# Designing a minibinder for a DUF5753 protein

The target is a DUF5753 domain-containing protein from Streptomyces.

Target sequence: MLVPGLLQTEAYARALTRATLPFAPEEEIEQHVRARLERQRLLADPTTPQLWAVIHEAVLRIPMGGPAVMAEQLLHIAELGRTHRTMVQVLPFESAAQAVLNGMASGMTFKDAPPVTYTEGAGTGQLIDEPSLVEQNQKSYDLVRAAALTPAASLTLLESAAEDYKRR

Starting binder: MESWFKSKEERRDFLMFLLIMLVLAPDGKDKDNRGSILNFELSTEFAFKRFKRFKKYIKRLNQ

All structures and binding outcomes here come from computation, not measurement.

## 1. Positions 38, 41 and 46

The first mutant changes binder leucine 38 to tyrosine, glutamate 41 to glutamine and phenylalanine 46 to tyrosine. On the target, Leu38 packs against Pro4, Leu51 and Ala53, Glu41 pairs backbones with Gln50, and Phe46 touches Thr47 and Pro49.

With these substitutions, the binder likely ranks below the working design, still the starting sequence. No reliable pose emerges; tyrosine may fit the leucine's site poorly.

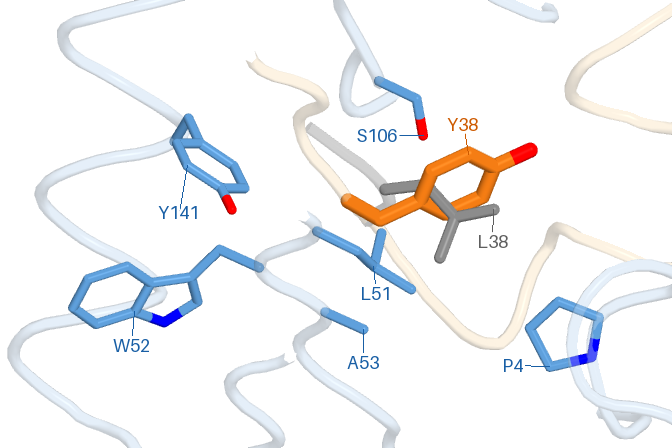
Leucine 38 to tyrosine near target Pro4, Leu51 and Ala53, with the old side chain gray, the new orange and target residues blue. The close-ups each come from a single predicted structure, whose polar contacts are dashed; the text follows the consensus of the predictions, so the two can differ.

## 2. Positions 11 and 43

Arginine 11 to lysine accompanies serine 43 to glycine. Arg11 grazes target Asp129, and Ser43 brushes target residues 110–112.

According to the prediction, this mutant binds worse than the working design. Its placement is uncertain, which such marginal contacts do not explain.

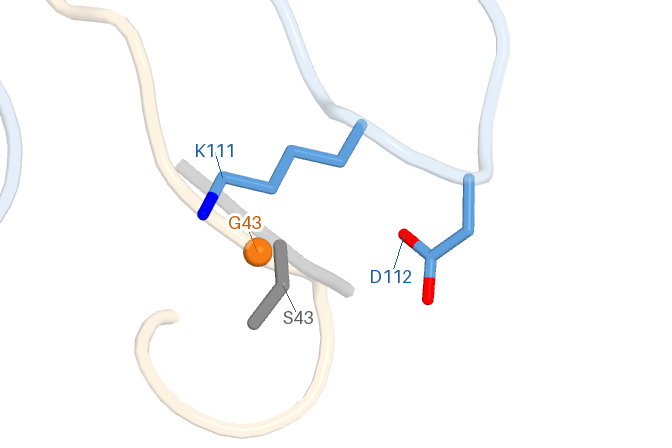
Serine 43 to glycine beside target Lys111 and Asp112.

## 3. Positions 20, 31 and 37

The substitutions are isoleucine 20 to leucine, lysine 31 to tyrosine and isoleucine 37 to serine. Ile20 skims target Leu43, and Lys31 has no steady partner. In the binder's strand, Ile37 pairs with target Val54 and packs against Met104, Tyr141 and Val144.

Predicted binding improves, and this becomes the working design. Ser37 loses Val144 but hydrogen-bonds to the target's Ala105 backbone, while Tyr31 reaches target Gly123. Either gain could contribute.

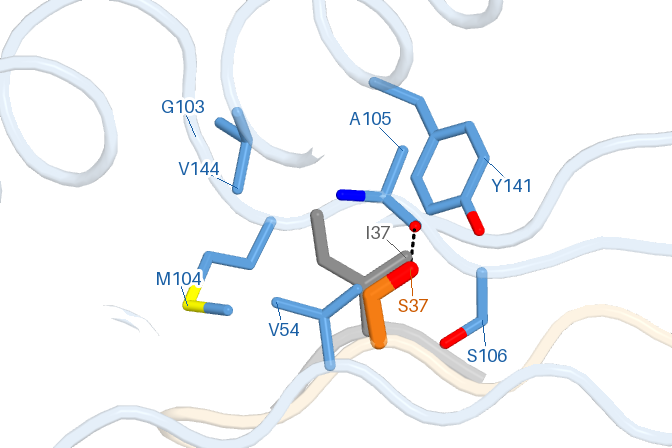
Isoleucine 37 to serine near target Val54, Ala105 and Tyr141.

## 4. Positions 11, 24 and 40

Next come arginine 11 to tyrosine, leucine 24 to aspartate and phenylalanine 40 to histidine. On the target, Arg11 grazes Asp129, Leu24 contacts Gly5, Arg39 and Gln40, and Phe40 lies against Leu6, Leu51 and Met108.

Relative to the working design, the mutant is modelled as a poorer binder. Tyr11 hydrogen-bonds to target Asp129 and Asp24 forms salt bridges with Arg36 and Arg39, but His40 loses Leu6. Weakened hydrophobic packing may outweigh the polar gains.

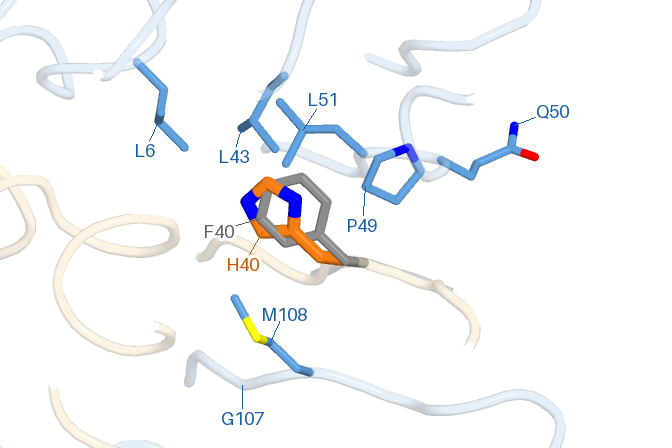
Phenylalanine 40 to histidine near target Leu6, Leu51 and Met108.

## 5. Positions 19 and 22

In the first helix, we change leucine 19 to serine and leucine 22 to alanine. Both touch target Tyr118, and Leu22 also covers Gly107 and Met108.

The computed call is that binding is down. Ser19 still reaches the tyrosine, but Ala22 has no lasting contact, suggesting that this surface needs longer nonpolar side chains.

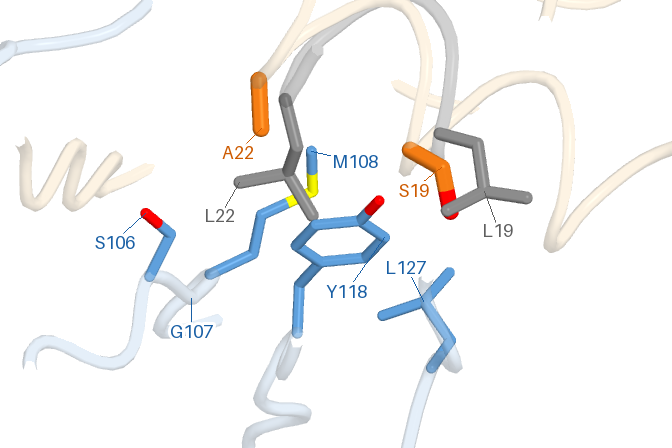
Leucine 22 to alanine and leucine 19 to serine near target Met108 and Tyr118.

## 6. Positions 24, 32 and 41

This mutant combines leucine 24 to glutamine, aspartate 32 to proline and glutamate 41 to aspartate. On the target, Leu24 contacts Gly5, Arg39 and Gln40, Asp32 brushes Leu2, and Glu41 pairs with Gln50.

Its predicted affinity sinks below the working design's. Gln24 trades packing against target Arg39 for a backbone hydrogen bond, Pro32 loses contact, and Asp41 keeps its pairing. As in mutant 4, a polar residue 24 may be unfavorable.

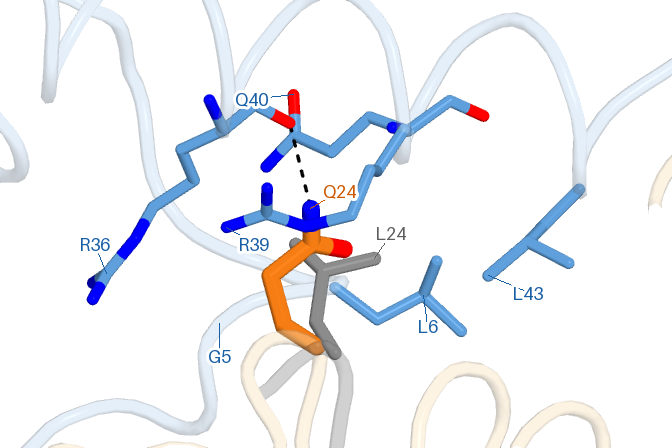
Leucine 24 to glutamine near target Gly5, Arg39 and Gln40.

## 7. Positions 38 and 57

Leucine 38 to threonine comes with tyrosine 57 to arginine. Leu38 sits against target Pro4, Leu51 and Ala53, and Tyr57, in the second helix, against Arg39.

With this pair, the binder likely ranks far below the working design, and no dependable complex is found. Threonine may underfill the leucine's site, while Arg57 could repel the target's arginine.

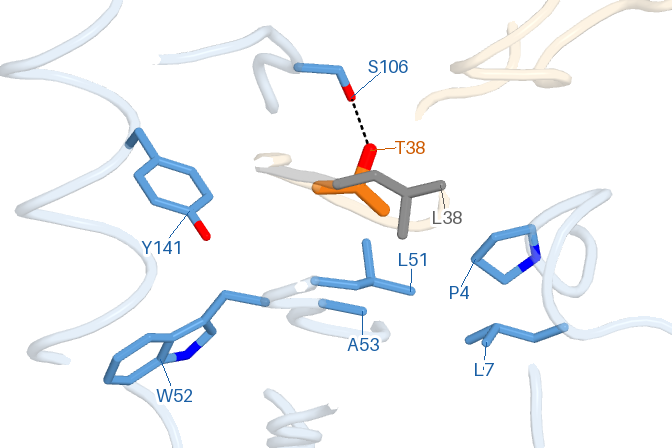
Leucine 38 to threonine near target Pro4, Leu51 and Ala53.

## 8. Positions 15, 21 and 39

We change leucine 15 to tyrosine, methionine 21 to glutamine and asparagine 39 to glutamate. On the target, Leu15 touches Leu127 and Met21 touches Met108. Asn39 pairs with Trp52, contacts Ser106 and Tyr141, and hydrogen-bonds to Gly107.

According to the prediction, this mutant binds better, and it becomes the working design. The pose shifts, and Tyr15 spreads across target Phe110, Val116, Leu127 and Asp129, hydrogen-bonding to the Pro114 backbone. Since Gln21 and Glu39 shed contacts, the broad aromatic ring is a plausible, though unisolated, cause.

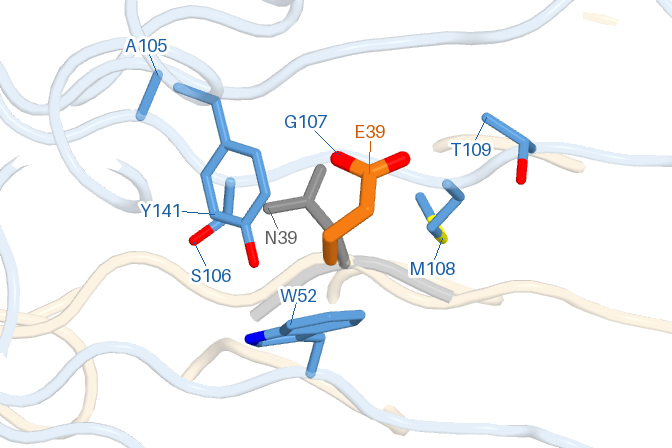
Asparagine 39 to glutamate near target Trp52, Gly107 and Tyr141.

## 9. Positions 35 and 40

Glycine 35 to glutamate joins phenylalanine 40 to tryptophan. Gly35 makes a backbone hydrogen bond with target His56, while Phe40 contacts Leu6, Pro49, Leu51 and Met108.

The modelled effect is a large reduction in binding. The binder cannot be placed reliably, perhaps because either larger residue crowds the strand pairing.

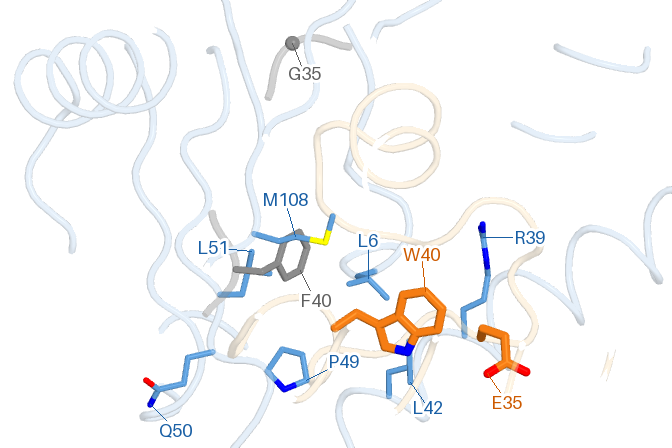
Phenylalanine 40 to tryptophan and glycine 35 to glutamate, overlaid on the earlier pose, with target Leu6, Pro49 and Leu51.

## 10. Positions 15, 38 and 39

Here we make tyrosine 15 to leucine, leucine 38 to glutamine and glutamate 39 to alanine. On the target, Tyr15 covers the patch around Phe110, Leu38 meets Pro4, Leu51 and Ala53, and Glu39 meets Trp52 and Tyr141.

Relative to the working design, this is predicted to be a far poorer binder. Leu15 retains only target Val116 and Leu127, Gln38 puts an amide among nonpolar neighbors, and Ala39 keeps its contacts. The first two seem the likelier costs.

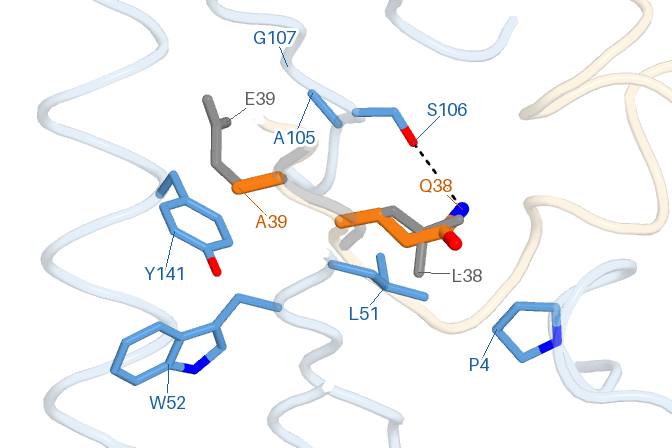
Leucine 38 to glutamine and glutamate 39 to alanine near target Pro4, Leu51 and Trp52.

## 11. Positions 32, 33 and 34

The loop receives aspartate 32 to serine, asparagine 33 to leucine and arginine 34 to lysine. Asp32 forms a salt bridge with target Arg36, Asn33 hydrogen-bonds to Ser106, and Arg34 pairs backbones with Leu2.

The computed call is that binding is sharply down, with no settled pose. Losing the charge and the amide may unfasten the loop.

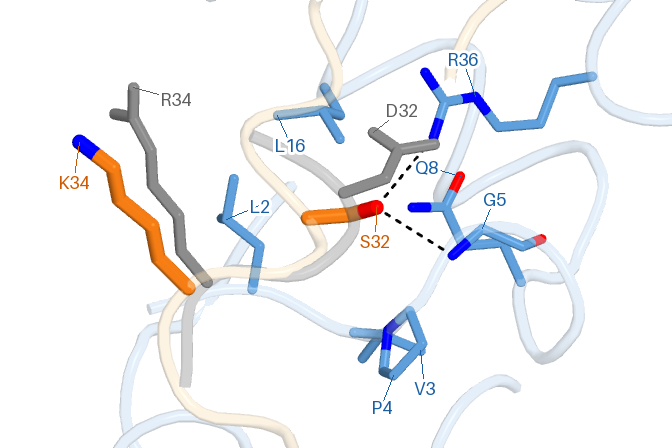
Aspartate 32 to serine and arginine 34 to lysine near target Leu2, Gly5 and Arg36.

## 12. Positions 21, 35 and 44

The substitutions are glutamine 21 to tyrosine, glycine 35 to tryptophan and threonine 44 to leucine. On the target, Gln21 skims Leu6, Arg39 and Leu42, while Gly35 and Thr44 hydrogen-bond to His56 and Asp112, respectively.

Predicted affinity falls far below the working design's, and the complex is ill-defined. Together with mutant 9, this suggests that position 35 has little room.

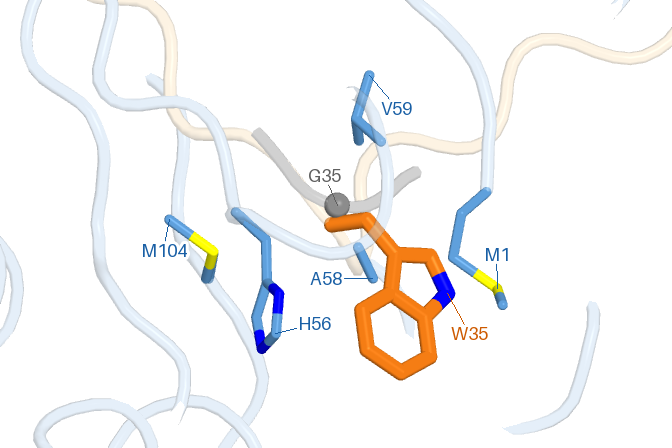
Glycine 35 to tryptophan near target His56 and Met104.

## 13. Positions 12, 14 and 25

We make arginine 12 to leucine, phenylalanine 14 to isoleucine and alanine 25 to leucine. Arg12 forms a salt bridge with target Asp129, Phe14 touches Phe110, and Ala25's backbone hydrogen-bonds to Arg39.

With these substitutions, the binder likely ranks far below the working design. All three interactions disappear; the first two may have secured the helix.

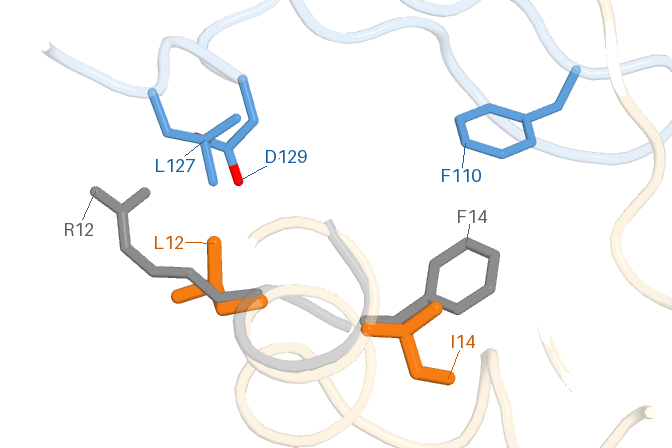
Arginine 12 to leucine and phenylalanine 14 to isoleucine near target Phe110 and Asp129.

## 14. Positions 13 and 25

Aspartate 13 to alanine accompanies alanine 25 to glycine. Asp13 has no steady target partner, and Ala25's backbone hydrogen-bonds to target Arg39.

According to the prediction, this mutant binds better, and it becomes the working design. Ala13 makes no lasting contact and Gly25 loses the hydrogen bond, so local contacts do not explain the gain. Elsewhere, binder Met1 gains target Phe110 and Asp112, although Trp4 loses Asp112.

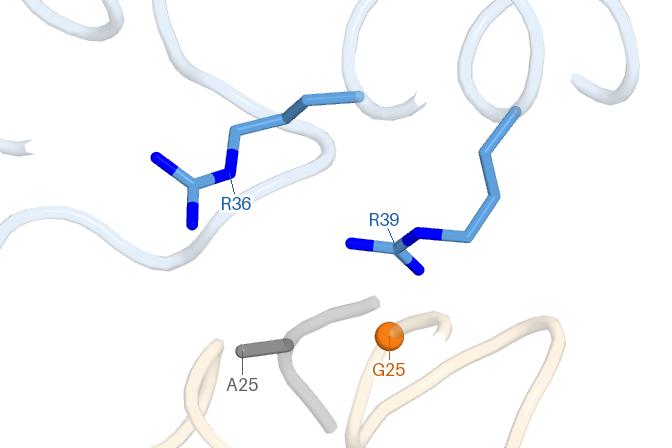
Alanine 25 to glycine near target Arg36 and Arg39.

## 15. Positions 37, 39 and 50

We change serine 37 to isoleucine, glutamate 39 to aspartate and arginine 50 to methionine. On the target, Ser37 hydrogen-bonds to Ala105, Glu39 contacts Gly107 and Tyr141, and Arg50 touches Leu42.

The modelled effect on binding is essentially nothing, so the working design stays. Ile37 exchanges that hydrogen bond for packing against target Leu101 and Val144, Asp39 gains a salt bridge with Arg145, and Met50 loosens its contact. Gains and losses may cancel.

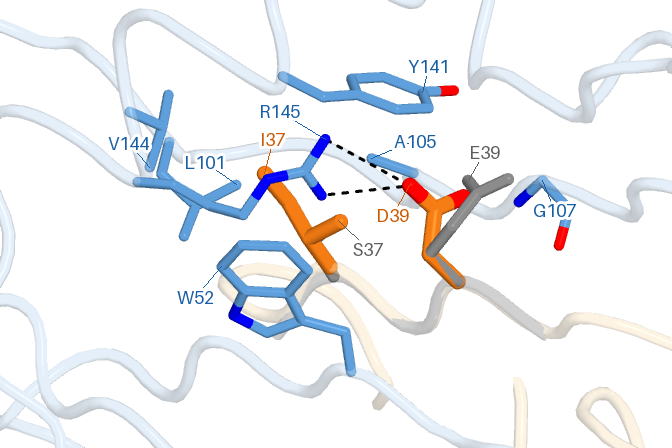
Serine 37 to isoleucine and glutamate 39 to aspartate near target Tyr141, Val144 and Arg145.

## 16. Positions 27 and 30

Aspartate 27 to threonine joins aspartate 30 to tyrosine. Asp27 brushes target His32, while Asp30 pairs with Gly5 and forms salt bridges with Arg36 and Arg39.

Relative to the working design, the predicted binder is far poorer and lacks a trustworthy pose. Removing the acid that engages both arginines is the likely cause.

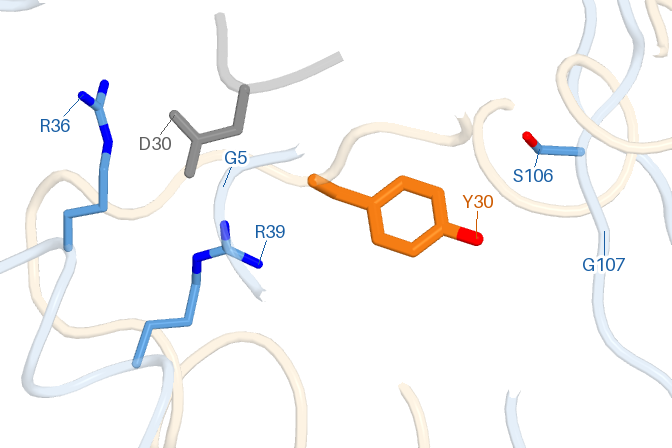
Aspartate 30 to tyrosine, overlaid on the earlier pose, near target Gly5, Arg36 and Arg39.

## 17. Positions 15, 32 and 36

This mutant has tyrosine 15 to asparagine, aspartate 32 to asparagine and serine 36 to phenylalanine. On the target, Tyr15 covers Phe110, Val116 and Leu127, Asp32 hydrogen-bonds to Met1, and Ser36 touches Pro4.

The computed call is that binding is steeply down, with the placement unresolved. Asn15 probably cannot cover the nonpolar patch, and Phe36 may crowd the strand.

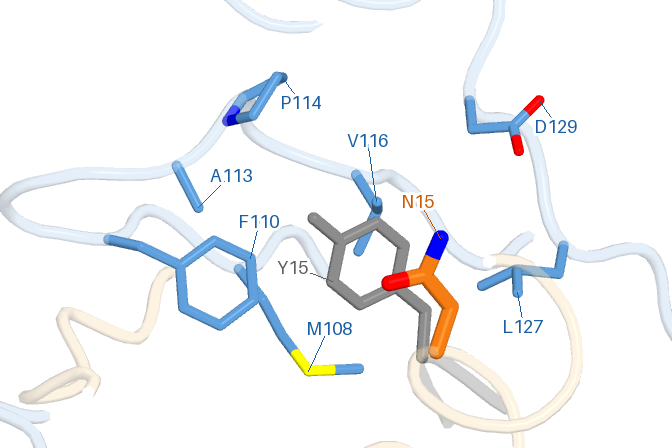
Tyrosine 15 to asparagine near target Phe110, Val116 and Leu127.

## 18. Positions 12, 19 and 43

We combine arginine 12 to leucine, leucine 19 to valine and serine 43 to lysine. On the target, Arg12 engages Leu127 and Asp129, Leu19 contacts Met108, Tyr118 and Leu127, and Ser43 grazes Thr47.

Predicted affinity sinks far below the working design's. Leu12 loses the salt bridge, Val19 misses target Leu127, and Lys43 finds no steady partner. Mutant 13 shares Leu12, strengthening the inference that the arginine matters.

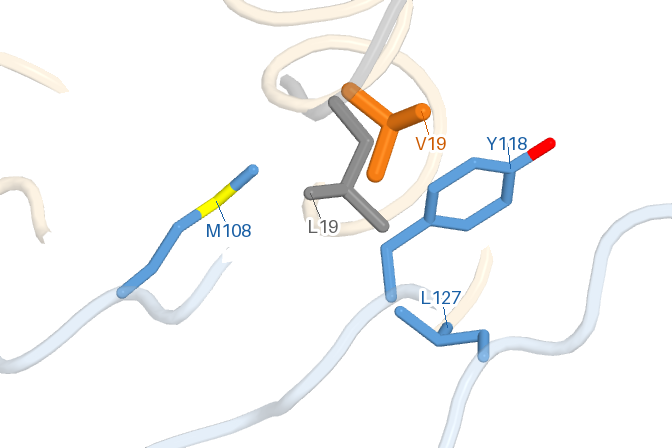
Leucine 19 to valine near target Met108, Tyr118 and Leu127.

## What the target wants

The best design is mutant 14, which also carries the substitutions of mutants 3 and 8. It is predicted to bind far better than the start, with a confidently modelled interface.

Final binder: MESWFKSKEERRAFYMFLLLQLVLGPDGKDYDNRGSSLEFELSTEFAFKRFKRFKKYIKRLNQ

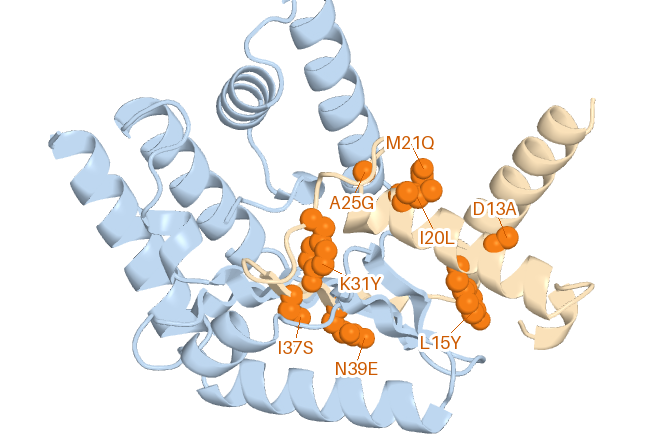
The final complex, with the target pale blue, the binder pale orange and side chains differing from the start as orange spheres.

The predictions favor a binder strand that pairs with the target's backbone along Gln50–Val54 and Gly107–Thr109. Leu38 and Phe40 supply its hydrophobic packing around target Pro4, Leu6 and Leu51, while Gly35 appears to need its small size. Positions 37 and 39 seem more tolerant.

Along the first helix, they favor an aromatic residue at 15 and leucines at 19 and 22, covering target Met108, Phe110, Val116, Tyr118 and Leu127. Complementary charges flank this packing: binder Arg12 meets target Asp129, and binder Asp30 meets target Arg36 and Arg39.

The predictions argue against bulk at 35, resizing or adding polarity at 38 and 40, shrinking the helix's nonpolar side chains, removing those charges, or stripping polar groups from loop positions 32 and 33. Every mutant combines substitutions, so each preference remains an inference.